# Interface edits in a minibinder against a Chloroflexota DUF4286 family protein

The starting design was an 80-residue minibinder modelled against a largely helical site on a DUF4286 family protein from Chloroflexota. All structures and effects on binding were computed, and none was measured.

Target sequence: MAVFYGVMVEVDPKEETAWNEWHTRQHIPKVLALPGFVRATKYRLDTANGDWRQYLTTYELVSREALDAYLQGEAVTRLRADHYHHFGHCTRQSRMILTPTVVVDKPIG

Starting design: GKLDVKKIENDVEEFYKELEKENLSKKEVFDKIFEFLEKKYGNEELSKVLERAKDFFNRIEIVSKRGVATIFLSFLEELK

In silico complex, binder last:
Amino acid sequence: MAVFYGVMVEVDPKEETAWNEWHTRQHIPKVLALPGFVRATKYRLDTANGDWRQYLTTYELVSREALDAYLQGEAVTRLRADHYHHFGHCTRQSRMILTPTVVVDKPIG
Amino acid sequence: GKLDVKKIENDVEEFYKELEKENLSKKEVFDKIFEFLEKKYGNEELSKVLERAKDFFNRIEIVSKRGVATIFLSFLEELK
């Protein structure tokens, strides 16, 4: 059963372009190289207020067991430290775990 | 002075193994390793690295006590 791991990043607008290039081209691929990660989708929060830009990256994992292994291992700390070293001074993060419970499609018709 | 980063990494691992036997919080584990390295080495370059590790620990959620020890290993890479 798939599960999603979400990372919300608030970034100083002055660093937004540089952070996005590094985050997309360097950081996300390192996360996706780990066991159980399938795909990452990054969303910009267009309706959020405040001075800093907000981005939500969701990582799809093959199972909750795979996510728990990631969170309990050492790679999560190394990746969080990598982000801190590059952009810790101009970003803030929060995290969430999302489990789909239902999908409701628009009726065809 | 000259720092042997591999020796410092080994010291962290050995000291963490001793701490692991105690019923300590993540903050207590961090503080003890921090103080241990500061006392043992008393080195300005190392102290700057340790202060960055402390800022990281205070700002970033660490999910395990093992992860706390990993902070030090990750930040010691700056000295290589």
């Amino acid at each position: 059963m798939a599960v999603f791991y979400g990372v919300m990043v608030e970034v100083d607008p002055k660093e937004e372009t540089a952070w996005n290039e590094w985050h997309t081209r360097q950081h996300i691929p390192k996360v996706l190289a780990l066991p159980g990660f399938v795909r990452a989708t990054k969303y910009r929060l267009d309706t959020a207020n405040g001075d800093w830009r907000q981005y939500l990256t969701t990582y799809e994992l093959v199972s909750r067991e795979a996510l728990d292994a990631y969170l309990q291992g050492e790679a999560v700390t190394r990746l969080r430290a990598d982000h801190y070293h590059h952009f810790g001074h101009c970003t803030r993060q929060s995290r969430m775990i999302l489990t789909p419970t239902v999908v409701v499609d628009k009726p065809i018709g | 002075g000259k720092l042997d980063v591999k020796k410092i990494e080994n010291d962290v691992e050995e000291f963490y193994k001793e701490l692991e036997k105690e019923n300590l919080s993540k903050k207590e584990v961090f503080d003890k390793i921090f103080e241990f390295l500061e006392k043992k080495y008393g080195n300005e370059e190392l102290s700057k690295v340790l202060e960055r590790a402390k800022d990281f620990f205070n700002r970033i959620e660490i999910v395990s006590k093992r992860g706390v020890a990993t902070i030090f290993l990750s930040f010691l890479e700056e000295l290589k």

The binder met the target through its third and fourth helices and the loop between them. In helix 3, Phe56 lay against target Arg80, Ala81 and Tyr84. Binder Asp55 and the Arg52 backbone hydrogen-bonded to that tyrosine, and binder Arg59 to the target backbone at Gly88 and Thr91. In the loop, Ile60 and Glu61 contacted target Arg80, and Val63 met target Leu71. In helix 4, Arg66 formed a salt bridge with target Glu74, Thr70 rested on target Thr77, and Phe75 lay against target Tyr84 and His85.

(1) R52L+F75V+E78G was predicted to weaken binding relative to the starting design. Binder Arg52 and Phe75 had both contacted target Tyr84, while Glu78 in helix 4 had only grazed target His85. The mutant could not be placed reliably on the target. Loss of the phenyl ring was a plausible cause, but the three edits were not separated.

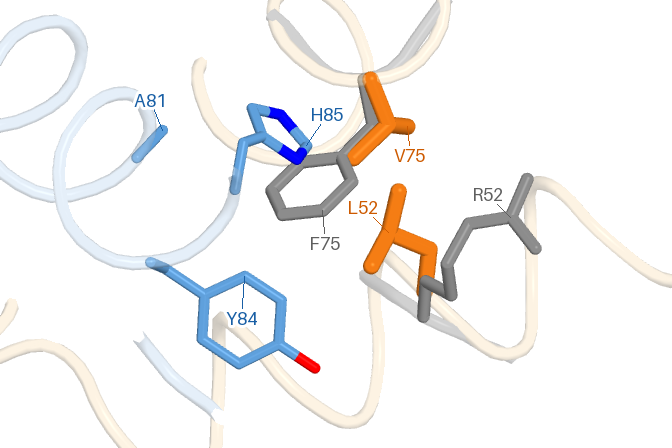
F75V and R52L overlaid on the earlier pose near target Ala81, Tyr84 and His85, with old side chains gray, new ones orange and target residues blue. Dashes in these pictures mark polar contacts in a single prediction; the text goes by what most predictions agree on, which may be fewer bonds.

(2) F75N also gave weaker predicted binding than the start, and no dependable binding mode emerged. A small polar amide was probably a poor substitute for a hydrophobic side chain lying against the rings of target Tyr84 and His85.

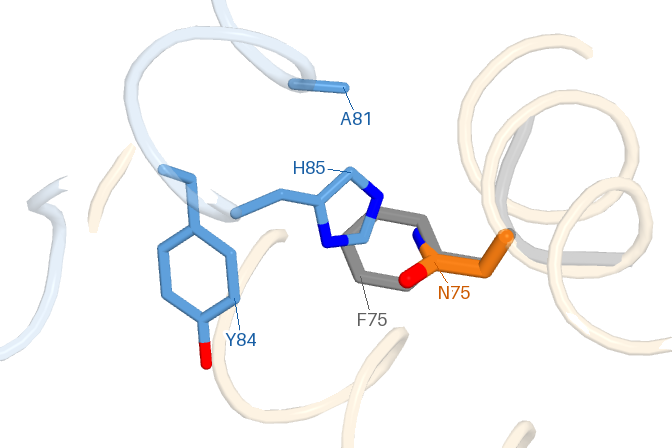
F75N overlaid on the earlier pose, beside target Ala81, Tyr84 and His85.

(3) F56A was disfavored by the calculation relative to the start. Binder Phe56 had spanned target Arg80, Ala81 and Tyr84, and without it the binder's position became uncertain. A methyl group presumably covered too little of this helical face.

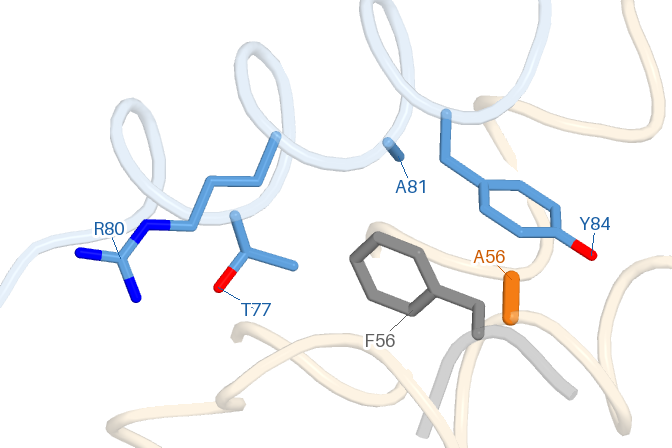
F56A with target Thr77, Arg80, Ala81 and Tyr84.

(4) F56W weakened predicted binding, so the starting design was retained. Tryptophan preserved aromatic character at this helix 3 position, yet the mutant had no reliable placement. Its larger ring system may not have fitted between target Arg80 and Tyr84.

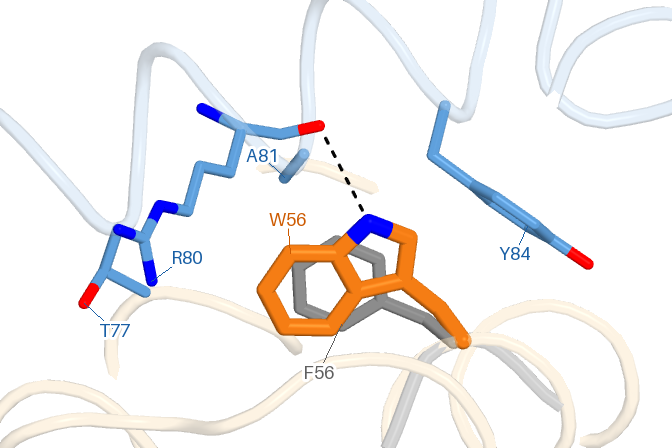
F56W with target Thr77, Arg80, Ala81 and Tyr84.

(5) E61P+G67Q made predicted binding much stronger and became the best design so far. In the binder loop, Pro61 kept the backbone hydrogen bond to target Arg80 and added contact with target Arg95. In helix 4, where glycine had scarcely reached target Thr77, Gln67 hydrogen-bonded to the backbone of target Leu71 and Gly73. Binder Phe75 also gained contact with target Ala81. Proline may have stiffened the loop while glutamine anchored the helix, but their contributions were not isolated.

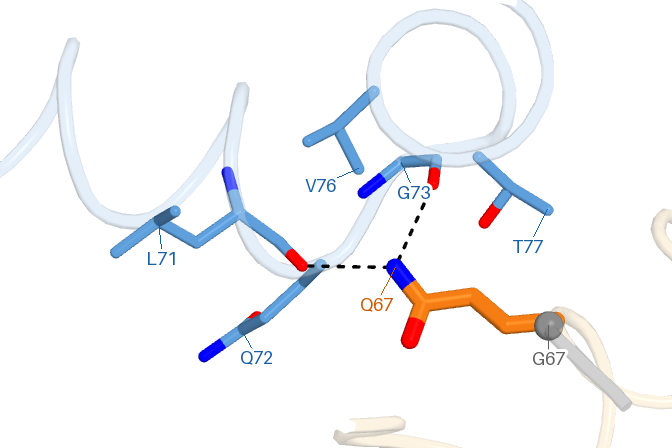
G67Q with target Leu71, Gln72, Gly73, Val76 and Thr77.

(6) F56Y was strongly disfavored against the new best design. Adding a hydroxyl to the ring facing target Arg80, Ala81 and Tyr84 left the complex poorly defined. Together with the alanine and tryptophan mutants, this suggested a site closely matched to the size and nonpolar character of phenylalanine.

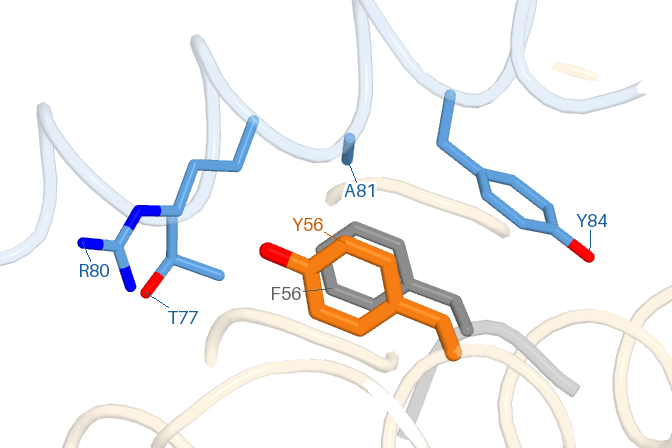
F56Y with target Thr77, Arg80, Ala81 and Tyr84.

(7) With F75L, predicted binding was much weaker than for the best design so far. Binder Phe75 had rested against target Ala81 and Tyr84, whereas the mutant could not be positioned with confidence. Leucine is hydrophobic but smaller, and in this version of the binder it may have offered too little surface.

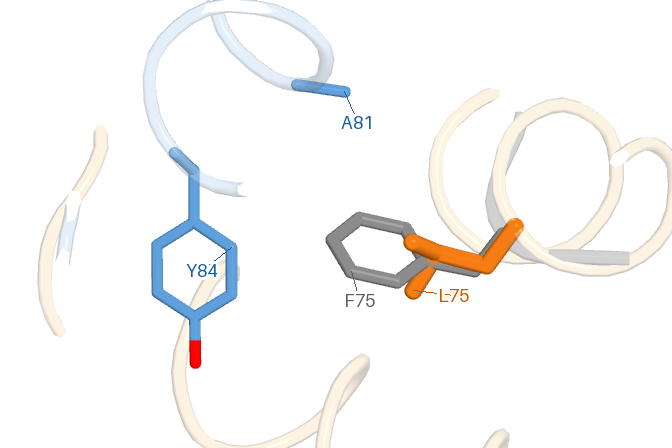
F75L overlaid on the earlier pose, beside target Ala81 and Tyr84.

(8) T70V was predicted to strengthen binding greatly and was carried forward. In the preceding best design, Thr70 in helix 4 had contacted target Glu74 and Thr77 and hydrogen-bonded to the glutamate. Valine gave up that bond, kept both packing contacts and added target Arg78. Replacing a hydroxyl with a methyl probably suited the aliphatic portions of these polar target side chains.

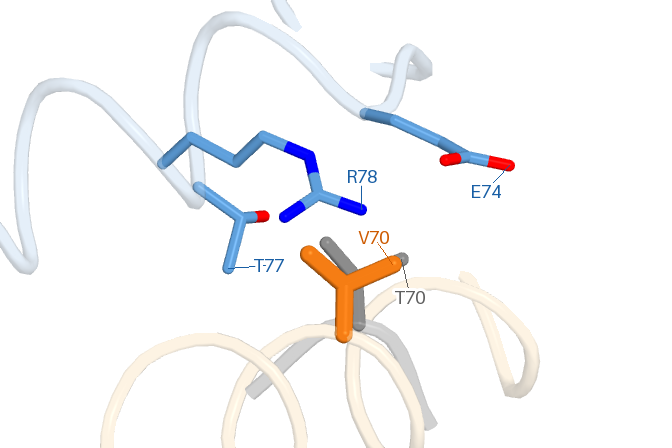
T70V with target Glu74, Thr77 and Arg78.

(9) Q67N markedly weakened predicted binding. The shorter amide kept the hydrogen bond to the backbone of target Gly73 but lost that to Leu71, engaging target Thr77 instead. Binder Arg59, Pro61 and Val63 also lost packing against target Tyr84, Arg95 and Gln72, respectively. The extra methylene of glutamine seemed necessary to reach both backbone sites without disturbing the neighboring interface.

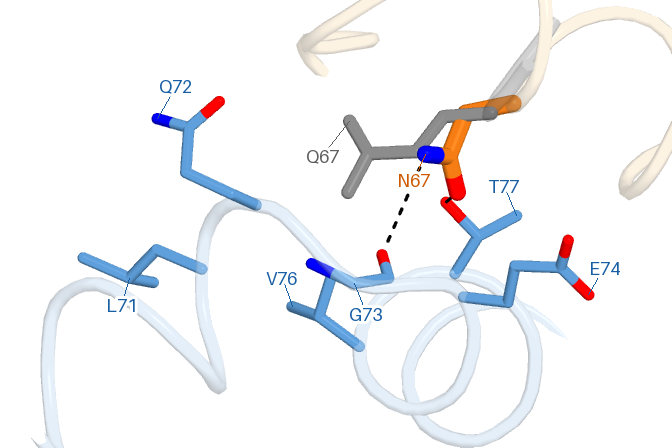
Q67N with target Leu71, Gln72, Gly73 and Thr77.

(10) R66K+S74A+E78D, all in helix 4, was strongly disfavored. Binder Lys66 retained the salt bridge to target Glu74 but lacked the packing of arginine. Binder Asp78 lost the hydrogen bond and close contact that glutamate had made with target His85, while binder position 74 remained marginal to the interface. Shorter reach at binder positions 66 and 78 could have contributed, although no edit was tested alone.

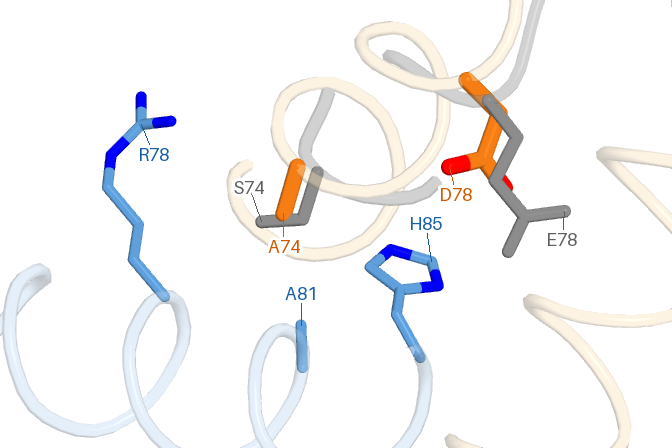
S74A and E78D with target Arg78, Ala81 and His85.

(11) D55N+S74Q gave much weaker predicted binding. In helix 3, Asp55 had hydrogen-bonded to and lain against target Tyr84, which asparagine only brushed. Binder Gln74 gained packing against target Arg78. A carboxylate may have been the better partner for the tyrosine hydroxyl, though an unfavorable effect of the glutamine could not be excluded.

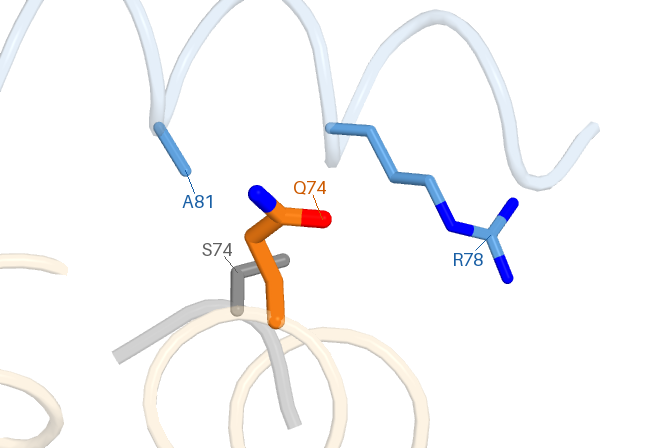
S74Q with target Arg78 and Ala81.

(12) S64N was favored by the calculation and joined the best design so far. Ser64 in the binder loop had made only glancing contact with target Gln72, whereas asparagine hydrogen-bonded to its backbone. The longer side chain probably bridged a gap that serine could not.

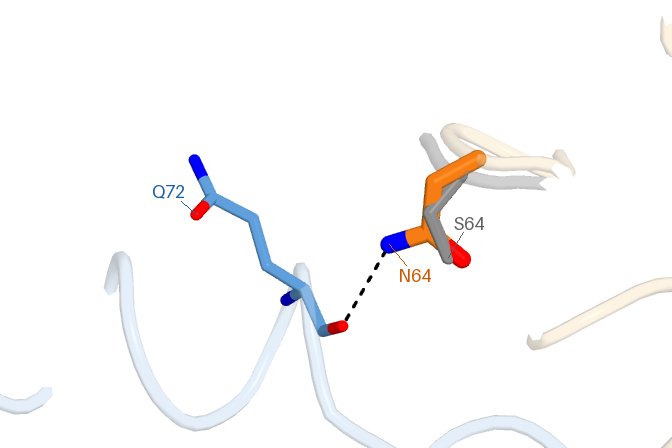
S64N with target Gln72.

(13) I71L left predicted binding essentially unchanged and was not retained. Both isomers at this helix 4 position only skimmed target Thr77, consistent with a minor role at the interface.

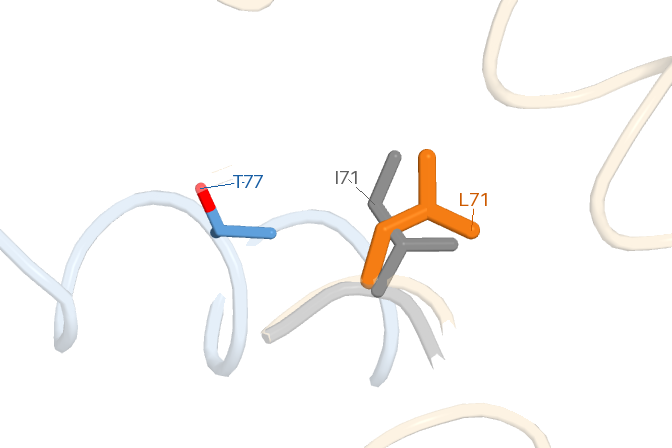
I71L with target Thr77.

(14) Q67L was predicted to weaken binding severely, and the mutant had no well-defined position on the target. A leucine side chain cannot form the hydrogen bonds that binder Gln67 had made to the backbone of target Leu71 and Gly73. Taken with Q67N, this implied that both polarity and length mattered.

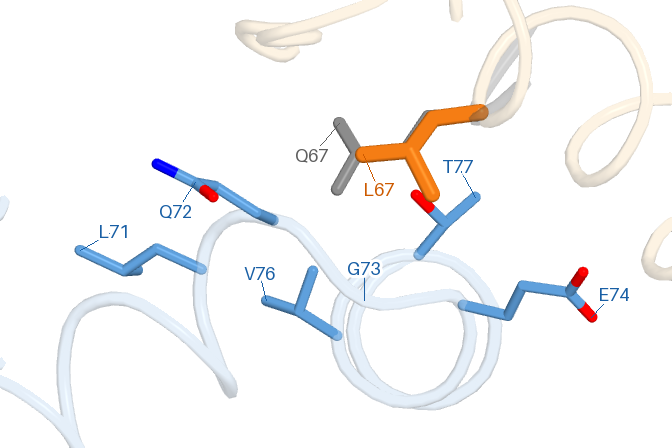
Q67L with target Leu71, Gln72, Gly73 and Thr77.

(15) N64T was disfavored relative to the best design so far. Threonine lay against target Gln72, as binder Gln67 now did, but the hydrogen bond to that target residue's backbone disappeared. Like serine, threonine was probably too short to form it, and the added packing did not appear to compensate.

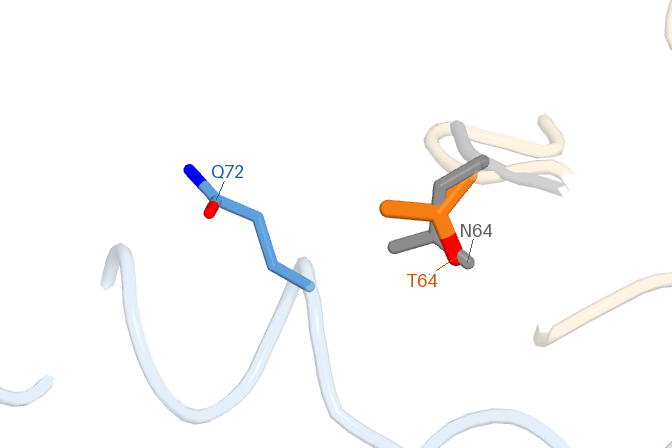
N64T with target Gln72.

(16) With V63T+N64H, predicted binding was weaker. Binder position 63 exchanged packing against target Gln72 for a hydrogen bond to the backbone of target Leu71. Binder His64 lost the bond that asparagine had made to the target Gln72 backbone. That loss echoed N64T, although either loop edit could have been responsible.

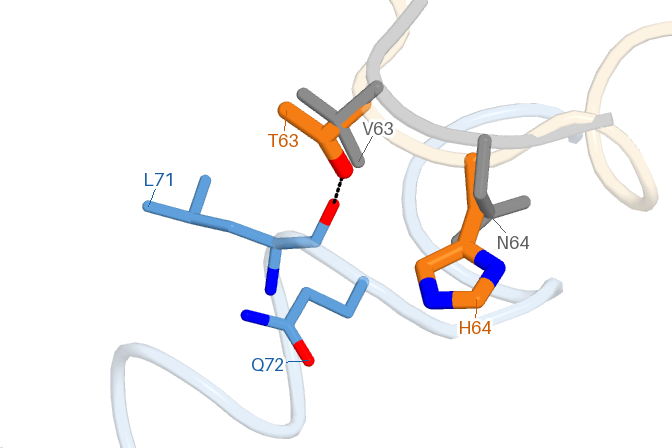
V63T and N64H with target Leu71 and Gln72.

(17) F75L, now made in a binder carrying T70V and S64N, had little effect on predicted binding and was not kept. Leucine made only faint contact with target Ala81 and Tyr84, where phenylalanine had fitted closely, and binder Phe56 gained contact with target Thr77. The contacts did not fully explain the contrast with mutant 7. The intervening edits may have made the interface less dependent on this ring.

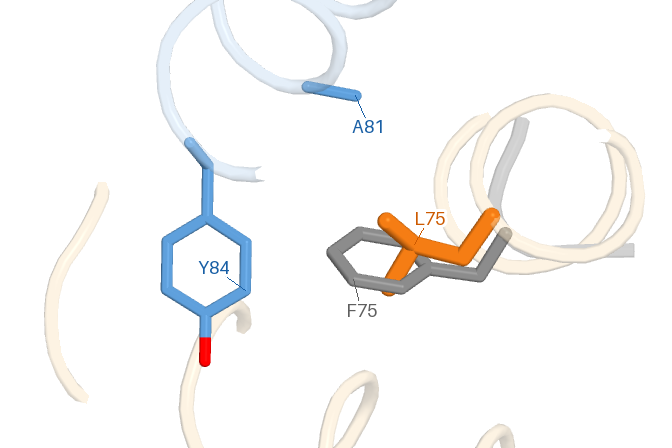
F75L with target Ala81 and Tyr84.

(18) I60T+V63E+S74D strengthened predicted binding, and all three edits were carried forward. In place of a marginal serine, binder Asp74 formed a salt bridge with target Arg78 and a hydrogen bond to target His85. In the loop, Thr60 preserved contact with target Arg80, Glu63 largely withdrew from target Gln72, and Asn64 gained a further hydrogen bond to that glutamine. Binder Phe75 traded contact with target Ala81 for His85. The new charge pair was a plausible source of the gain, but it was not isolated.

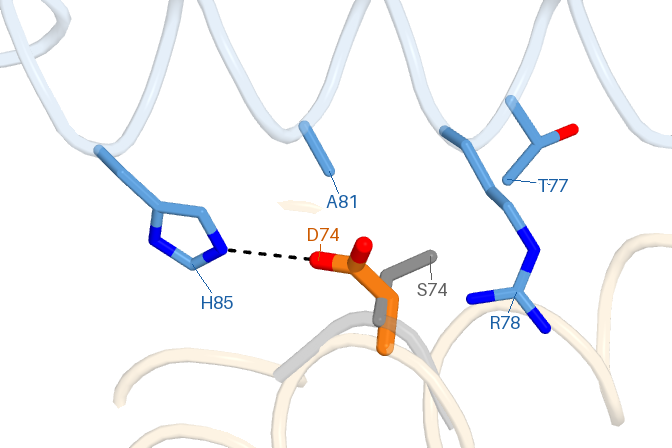
S74D with target Thr77, Arg78, Ala81 and His85.

(19) R66E+L73I was heavily disfavored against the best design so far. Binder Arg66 had paired with target Glu74, and binder Leu73 had grazed target Arg78, but neither replacement maintained contact with the target. Binder Val70 and Asp74 also lost their packing and salt bridge, respectively, with target Arg78. Repulsion between the new glutamate and target Glu74 was the likeliest explanation, though L73I may have contributed.

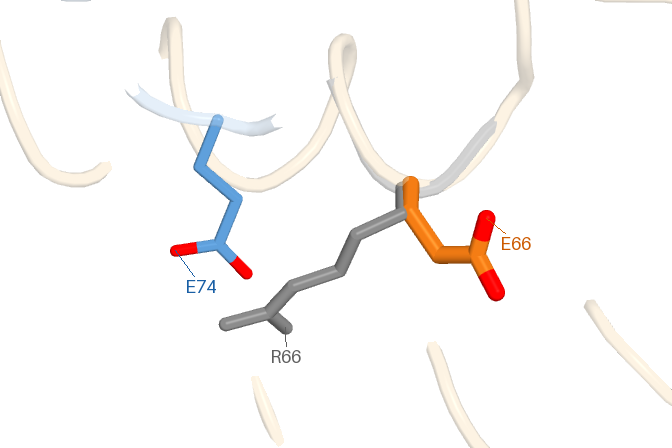
R66E with target Glu74.

The best design overall was mutant 18, which carried I60T+E61P+V63E+S64N+G67Q+T70V+S74D. Its interface was confidently modelled, and its predicted binding was much stronger than that of the starting design.

Final design: GKLDVKKIENDVEEFYKELEKENLSKKEVFDKIFEFLEKKYGNEELSKVLERAKDFFNRTPIENKRQVAVIFLDFLEELK

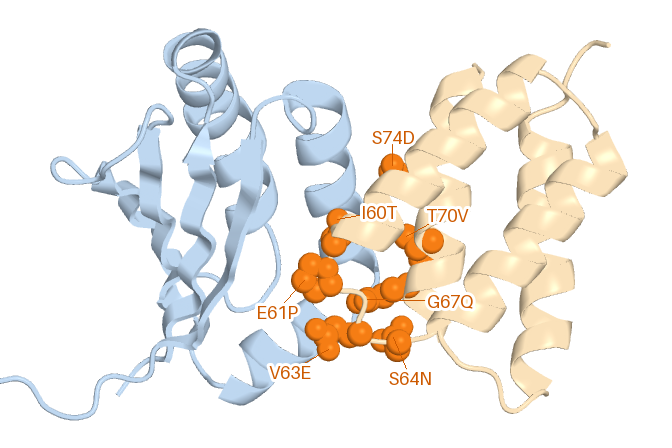
The final complex, with the target pale blue, the binder pale orange and side chains that differ from the start shown as orange spheres.

Against this target, the predictions favored a hydrophobic center flanked by polar groups of suitable reach. The face formed by target Arg80, Ala81 and Tyr84 was best served by phenylalanine at binder position 56, where smaller, larger and hydroxylated replacements were all disfavored. Phenylalanine was also the safest choice at binder position 75, with leucine tolerated only in an improved binder. Valine was preferred to threonine at binder position 70. The target backbone from Leu71 to Gly73 was best matched by the amides of binder Gln67 and Asn64, and shortening or removing either amide side chain weakened predicted binding.

Evidence from combined edits was less direct. It favored binder Pro61 beside target Arg80 and Arg95, binder Asp55 at target Tyr84, and binder Glu78 at target His85. It also favored complementary charges, with binder Arg66 opposite target Glu74 and binder Asp74 opposite target Arg78. The predictions argued against neutralizing binder Asp55, shortening binder Arg66 or Glu78, and placing an acidic side chain opposite target Glu74.